A binder for this dUTPase, from an unclassified Caudoviricetes phage, faced a surface of mixed chemistry. Nonpolar side chains on a helix lay beside loops offering backbone groups and charges of both signs, so a partner had to cover the former without leaving the latter buried and unpaired.

The target sequence was: MIEMNANLEEFFKKQQELDTFILESKGLELDNYRKNQLTLALFDEVCELLNKTRVHKFWSNKGMDEKAVLIEEYVDTWHFLLSVGNSLGVCTEHSGIISNRTFVEQFRAILFTMNDVFTPIGWTLVVSYWKGLGHMLGFTDDEVKDAYNRKYEINIQRQKEGY

The starting design, a helical minibinder of 83 residues, was: SNYEGMSPEEIEALKAEKKGIAKALKGLAKWARKKAKKAGGETAKNYEEVADMLLDLKDNVEDNPNLFEDLKTLRDKLEAVMQ

Computed backbone of the complex, before any changes:
Amino acid sequence: MIEMNANLEEFFKKQQELDTFILESKGLELDNYRKNQLTLALFDEVCELLNKTRVHKFWSNKGMDEKAVLIEEYVDTWHFLLSVGNSLGVCTEHSGIISNRTFVEQFRAILFTMNDVFTPIGWTLVVSYWKGLGHMLGFTDDEVKDAYNRKYEINIQRQKEGY
Amino acid sequence: SNYEGMSPEEIEALKAEKKGIAKALKGLAKWARKKAKKAGGETAKNYEEVADMLLDLKDNVEDNPNLFEDLKTLRDKLEAVMQ
């Protein structure tokens, strides 16, 4: 079975560069307060993707947004997951891919484990479930890699311009 | 049984989830052993112990009714080693 693993070592390095640039430009360190802010950002990004999938809205007939919209939200979460992973010193190539039967169960599993994301075990499980969600949404490794790189370039350029 | 009242699709999904958890635990055990090689003394010993516990948990994911409580215990133990 071919694993759906992007080359995350490259992404860890890119994310480290961006995080360092942001922290230095703002005179900040990744202290506990910033870690709490990152955890909230992760909850927020997961919910933004959830809202665009609409899988929780049993009262609505409206389906998911288009794949191009979903993948942008999906990779936004990856940026924060990689930041947390860098702070922990974990390697995502050892994480699994965990999928549930339904999107509802998948999002519940992600949110259940997210509060522990600043631990190696919690982070590994969240990443494994996040990879599984990407599979369930039909994203290929190349699509995720391309979307991450596009977002990275936008983010680094904004920081250089004083954003 | 653990599968009573479940459809074949539900059983297959549960088995796939457990396999994914086991693979994640195996990967994390490798990470912990790498940390042990980098450390010395008591810290190395503690990382090796956590790696062993992760592998034991990996081997019984299918049959462990306390899986997530055991994960919490390992989480706390690993946190203590990292400080």

All structures and changes in binding described here were computed, and none was tested by experiment. A script chose the swaps and applied them to the incumbent, the best design so far. Swaps always refer to the binder, and residues numbered above 83 belong to the target.

The first variant combined A24L and R75K. Ala24, on helix 1, lay lightly against His94, Ser95, Gly96, Thr124 and Ser128, while Arg75, on helix 3, met Thr119 and formed a salt bridge with Asp116. Predicted binding was greatly reduced. Leu24 pressed against Thr124 and Leu125, and Lys75 kept the bridge but exchanged Thr119 for Ile121. Crowding at position 24 or loss of arginine's broad guanidinium group could have been responsible.

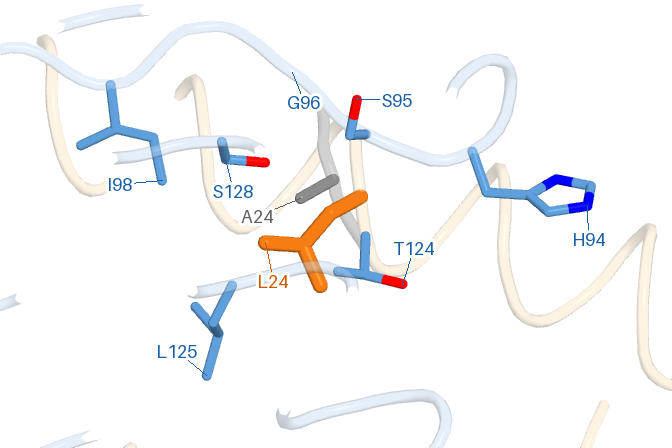
A24L is shown near target His94, Thr124, Leu125 and Ser128, with the old side chain gray, the new one orange and target residues blue. These views use one predicted model apiece and draw its polar contacts as dashes; the description keeps to bonds found in a majority of the models.

E9Q and K30H replaced a glutamate that grazed Arg101 and a lysine resting on His94. Predicted binding was essentially unchanged, and the starting design stayed. Gln9 settled against Arg101, His30 eased away from His94, and Lys34 gained a salt bridge to Glu93. These small gains and losses may have cancelled.

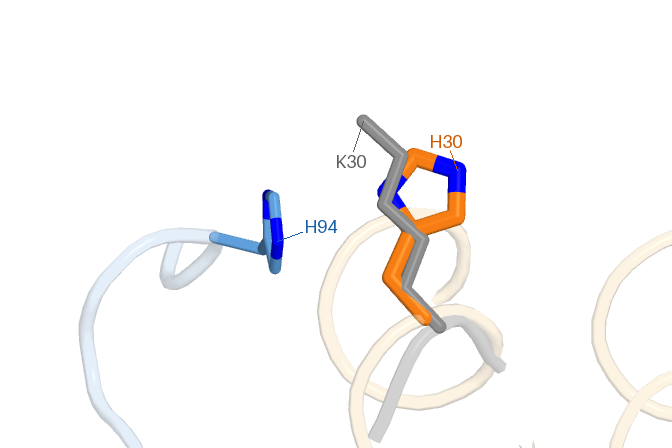
K30H is shown beside target His94.

R75M and M82K altered the arginine paired with Asp116 and a methionine lying on Pro120. This variant was inferior by the score. Met75 touched Asp116 and Ile121 but offered no charge, and Lys82 only skimmed Leu88 and Pro120. Lys72 took over the salt bridge, apparently without making up for the lost arginine, the thinner nonpolar cover on the proline, or both.

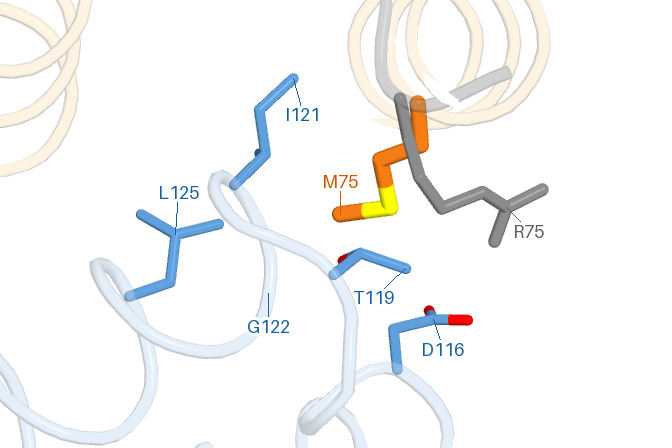
R75M appears with target Asp116, Thr119 and Ile121.

K23D, made alone, reversed the charge of a helix 1 residue lying against Gly96. Predicted binding improved, and the variant became the incumbent. Asp23 made only glancing contact with His94 and Gly96, so added packing did not explain the gain. A better local balance of charge was one possibility.

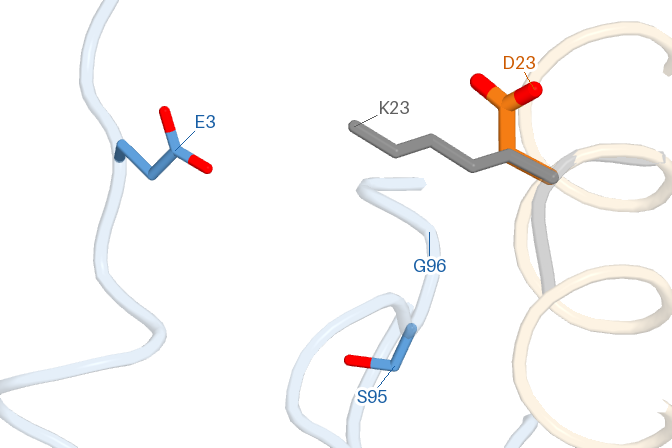
K23D is shown near target Glu3, Ser95 and Gly96.

Next came E17R and L71Q. Glu17 had rested on Ile98 and hydrogen-bonded to Tyr129, while Leu71 brushed Ile121 and Leu125. The result was far inferior by the score. The binder shifted, both new side chains hydrogen-bonded to Asn100, and helix 3 met Ala109 and Phe112. Removing the tyrosine's acceptor while making a nonpolar position polar probably undermined the original placement.

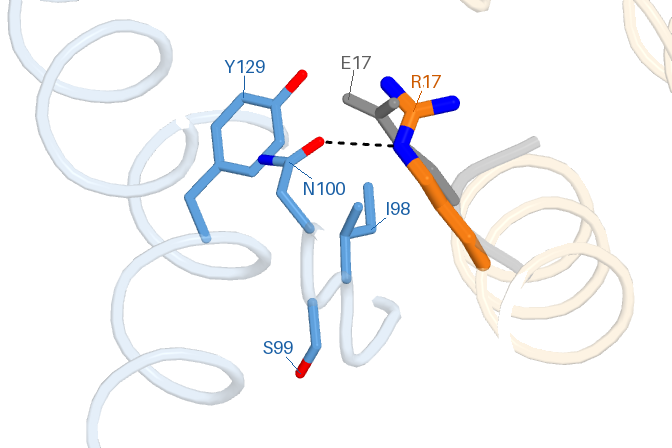
E17R appears with target Ile98, Asn100 and Tyr129.

A24L was then made by itself, enlarging the alanine that sat between the Gly96 loop and the helix bearing Thr124. Predicted binding was reduced. Leucine again pressed on Thr124 and Leu125, but Lys30 lost its packing with His94, Trp31 with Gly89 and Leu54 with Ile121. The larger side chain seemed to act as a wedge, gaining contact locally at a cost elsewhere.

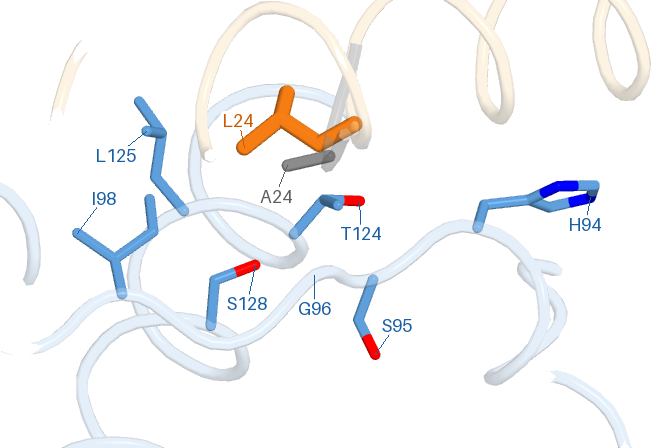
A24L is shown among target Gly96, Thr124, Leu125 and Ser128.

G20K and L71V changed a glycine close to Gly96, Ile97 and Ile98, and the leucine bordering Ile121 and Leu125. Predicted binding was sharply reduced. The binder could not be placed reliably, so no new contacts could be read. Glycine lets a helix approach a surface closely, and lysine may have lacked room, although the valine's share was unknown.

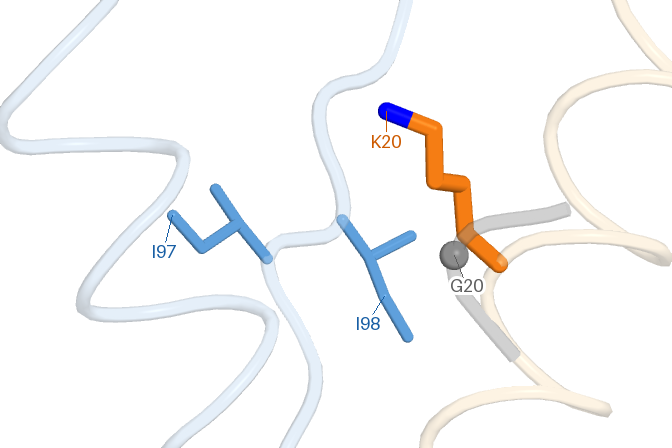
G20K appears beside target Ile97 and Ile98.

I21Y and L71R replaced two lightly engaged residues, Ile21 near Ile98 and Tyr129, and Leu71 near Ile121 and Leu125. By the score, the pair was much inferior. Tyr21 lay on Ile98 and Leu125, Arg71 just reached Tyr129, and Glu17 lost its hydrogen bond to that tyrosine. Either the ring or the new charge could have disturbed this polar pairing.

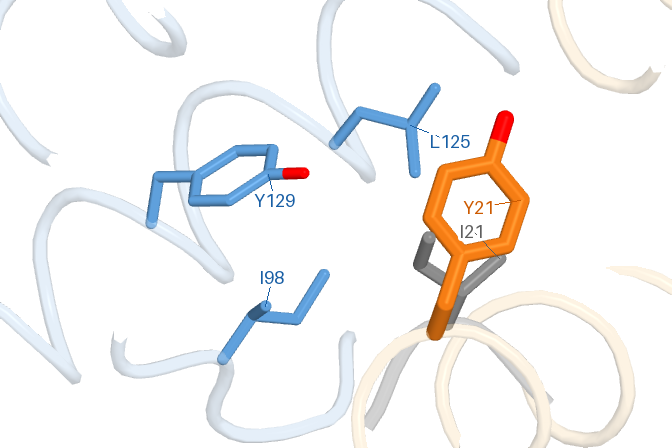
I21Y is shown with target Ile98, Leu125 and Tyr129.

E17D shortened the partner of Tyr129, while L54F enlarged a helix 2 residue touching Ile121. Together they reduced predicted binding. Phe54 still met Ile121 and Asp17 still met Ile98, but the hydrogen bond was gone. Aspartate, one methylene shorter than glutamate, probably could not reach the hydroxyl, though the phenylalanine may also have carried a cost.

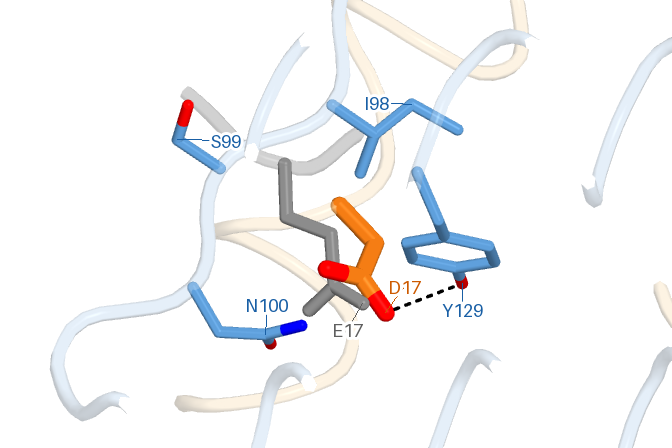
E17D appears near target Ile98, Ser99, Asn100 and Tyr129.

E69Q and L71I involved a glutamate with no lasting target contact and the leucine at the edge of Ile121 and Leu125. Predicted binding stayed about level, and neither swap was kept. Gln69 remained unengaged and Ile71 made the same light contacts, as suited a conservative exchange, although Leu54 slipped off Ile121.

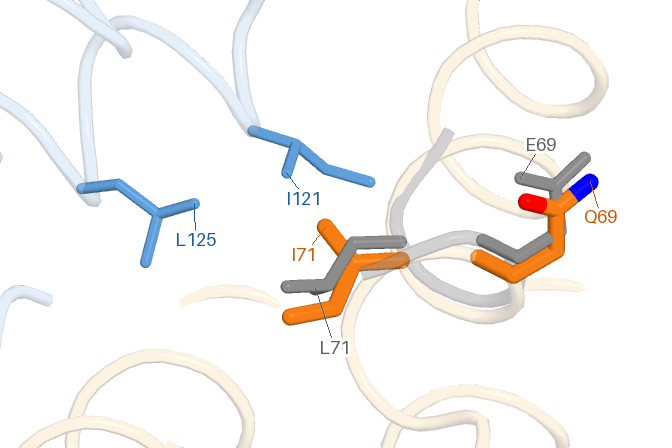
L71I and E69Q are shown with target Ile121 and Leu125.

A32V and E79M changed an alanine without a steady target partner and a glutamate lying against Thr119. The variant was superior by the score, and both swaps were carried forward. Met79 stayed on Thr119, Val32 made no regular target contact, and neighboring Trp31 gained His94. Methionine may have suited the threonine's nonpolar surroundings better, or valine may have adjusted the tryptophan; the effects were not separated.

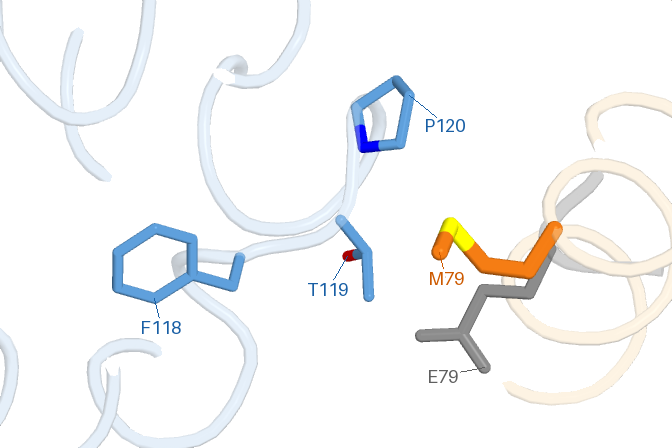
E79M appears beside target Phe118, Thr119 and Pro120.

K18R and K37A replaced two helix 1 lysines, neither consistently touching the target. With predicted binding practically unchanged, the incumbent stood. The new residues were equally detached, which probably explained the indifference.

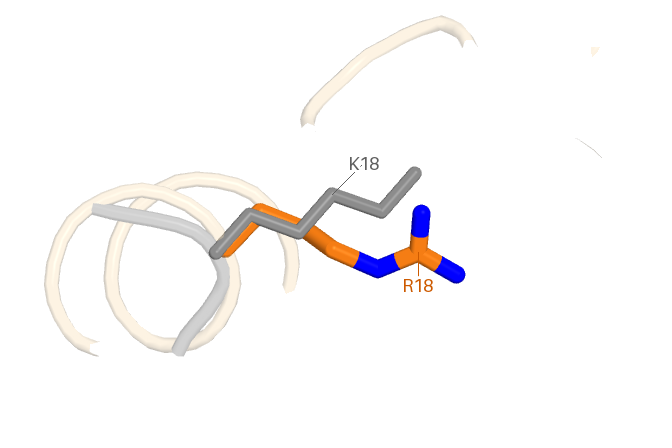
K18R is shown with no target residue close enough to draw.

L14K was paired with L71I. Leu14 had no stable contact, and Leu71 still grazed Ile121 and Leu125. Predicted binding improved, and both swaps entered the incumbent. Lys14 approached Glu105, while Ile71 sat more firmly on Leu125. Since L71I had brought no gain alongside E69Q, attraction between lysine and glutamate was a plausible contributor, but no salt bridge formed and the background had also changed.

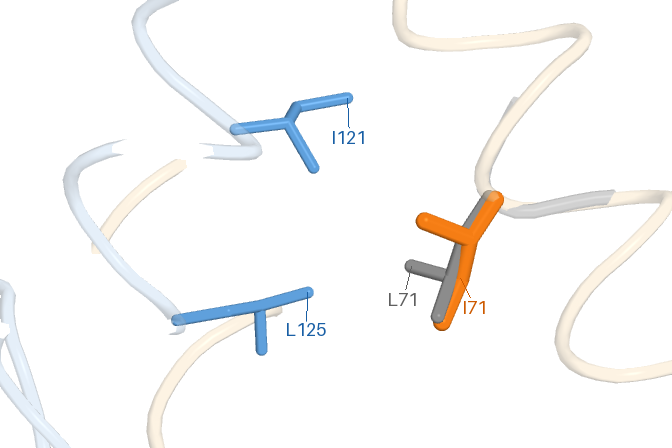
L71I appears with target Ile121 and Leu125.

L74M exchanged a leucine on the fringe of Ile121. It left predicted binding much the same and was not retained. Met74 was just as peripheral, and although Leu25 and Ile71 closed on Ile121, either nonpolar side chain seemed adequate here.

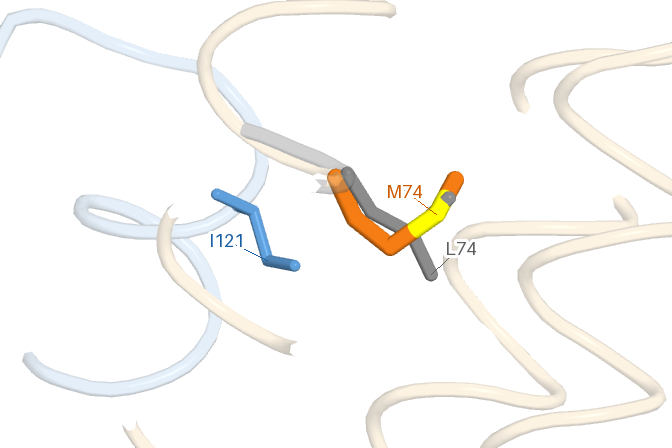
L74M is shown beside target Ile121.

E10S and E17D shortened two glutamates, the first skimming Arg101 and the second lying on Ile98 and bonded to Tyr129. The variant proved inferior by the score. Ser10 remained marginal, while Asp17 lost the hydrogen bond and only brushed Ile98, Ser99 and Asn100. This second setback with aspartate, again accompanied by another swap, suggested that position 17 needed reach as well as charge.

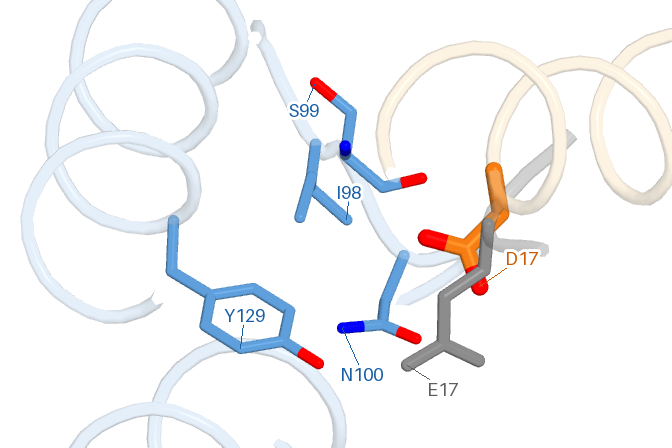
E17D is shown with target Ile98, Ser99, Asn100 and Tyr129.

In E10M with I21W, the old residues were the glutamate near Arg101 and an isoleucine now seated on Ile98. Predicted binding was reduced. Met10 lay along Arg101 and Trp21 spanned Ile98 and Leu125, but Glu17 lost both its Ile98 packing and its bond to Tyr129. As with tyrosine, a ring at position 21 appeared to displace its neighbor one helical turn away.

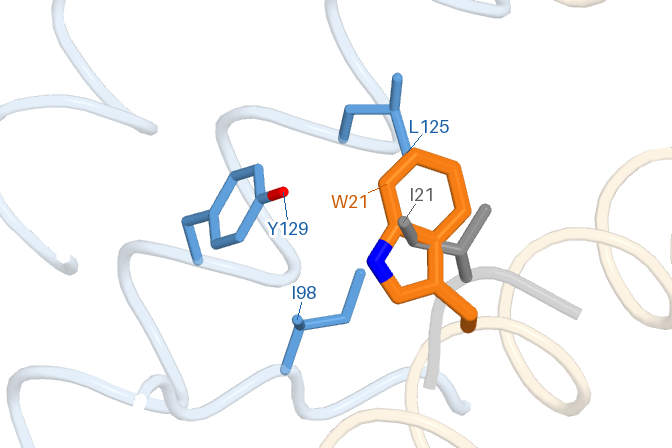
I21W appears among target Ile98, Leu125 and Tyr129.

E9D and M82F altered another glutamate bordering Arg101 and the methionine covering Pro120. By the score, this variant was inferior. Asp9 kept the faint contact, whereas Phe82 settled on Leu88 instead of the proline. Uncovering Pro120 was the likelier cause, consistent with the earlier variant containing M82K.

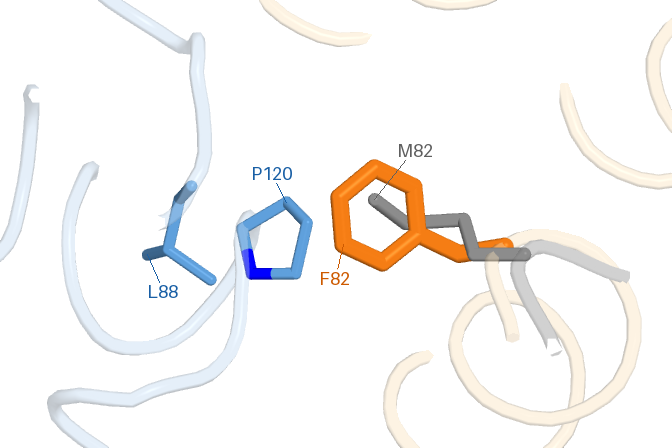
M82F is shown with target Leu88 and Pro120.

A24Q and R75N replaced the alanine facing Gly96, Thr124 and Ser128, and the arginine that touched Thr119 and Ile121 while pairing with Asp116. Predicted binding was reduced. Gln24 hydrogen-bonded to Ser128 and the Gly96 backbone, and Asn75 to Thr119 and the Ile121 backbone. However, the salt bridge vanished, and Trp31 lost His94, Pro120 and its bond to the Gly89 backbone. New hydrogen bonds must repay the cost of shedding water, and these apparently could not also offset such losses.

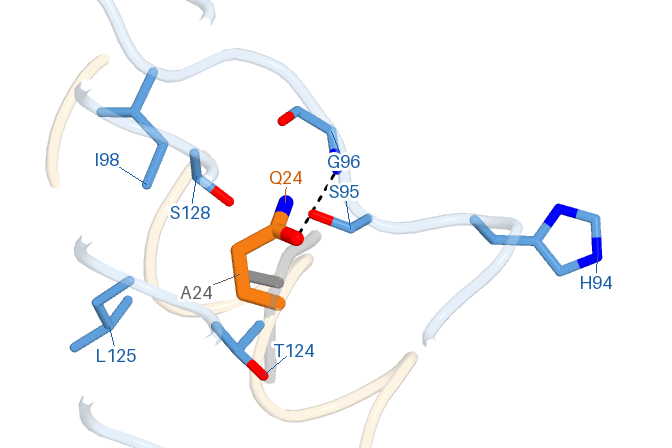
A24Q appears among target Gly96, Thr124, Leu125 and Ser128.

The best design overall carried L14K, K23D, A32V, L71I and E79M. It was far superior to the start by the score, and its interface was modeled with confidence.

Its sequence was: SNYEGMSPEEIEAKKAEKKGIADALKGLAKWVRKKAKKAGGETAKNYEEVADMLLDLKDNVEDNPNLFEDIKTLRDKLMAVMQ

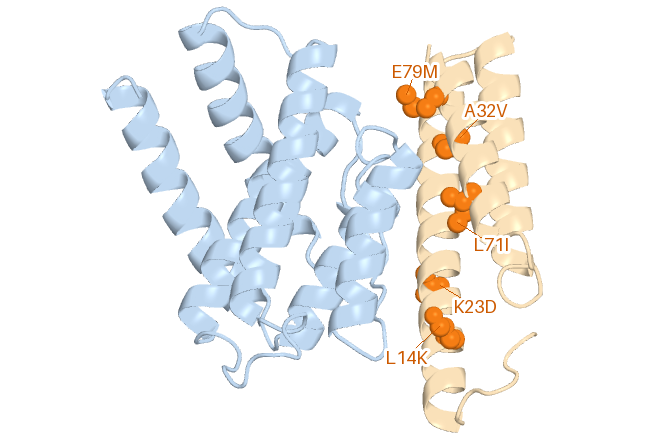
The whole final complex is shown with the target pale blue, the binder pale orange and side chains that differ from the start as orange spheres.

The predictions favored a binder that covered target Pro120 and its neighbors with nonpolar side chains: Leu28 and Trp31 from helix 1, and Ile71, Leu78, Met79 and Met82 from helix 3. Polar contacts ringed this patch, with Trp31 bonding to the Gly89 backbone, Glu17 reaching Tyr129, Arg75 pairing with Asp116 and Lys34 with Glu93. The models preferred small residues at binder position 24 and probably 20, aliphatic ones at 21 and 71, and aspartate over lysine at 23. Judging mostly from paired swaps, they disfavored shortening or reversing the acid at 17, rings at 21, polar groups at 71, and replacing Arg75 or Met82. Extra local contact did not improve predicted binding when the established hydrogen bonds were lost along the way.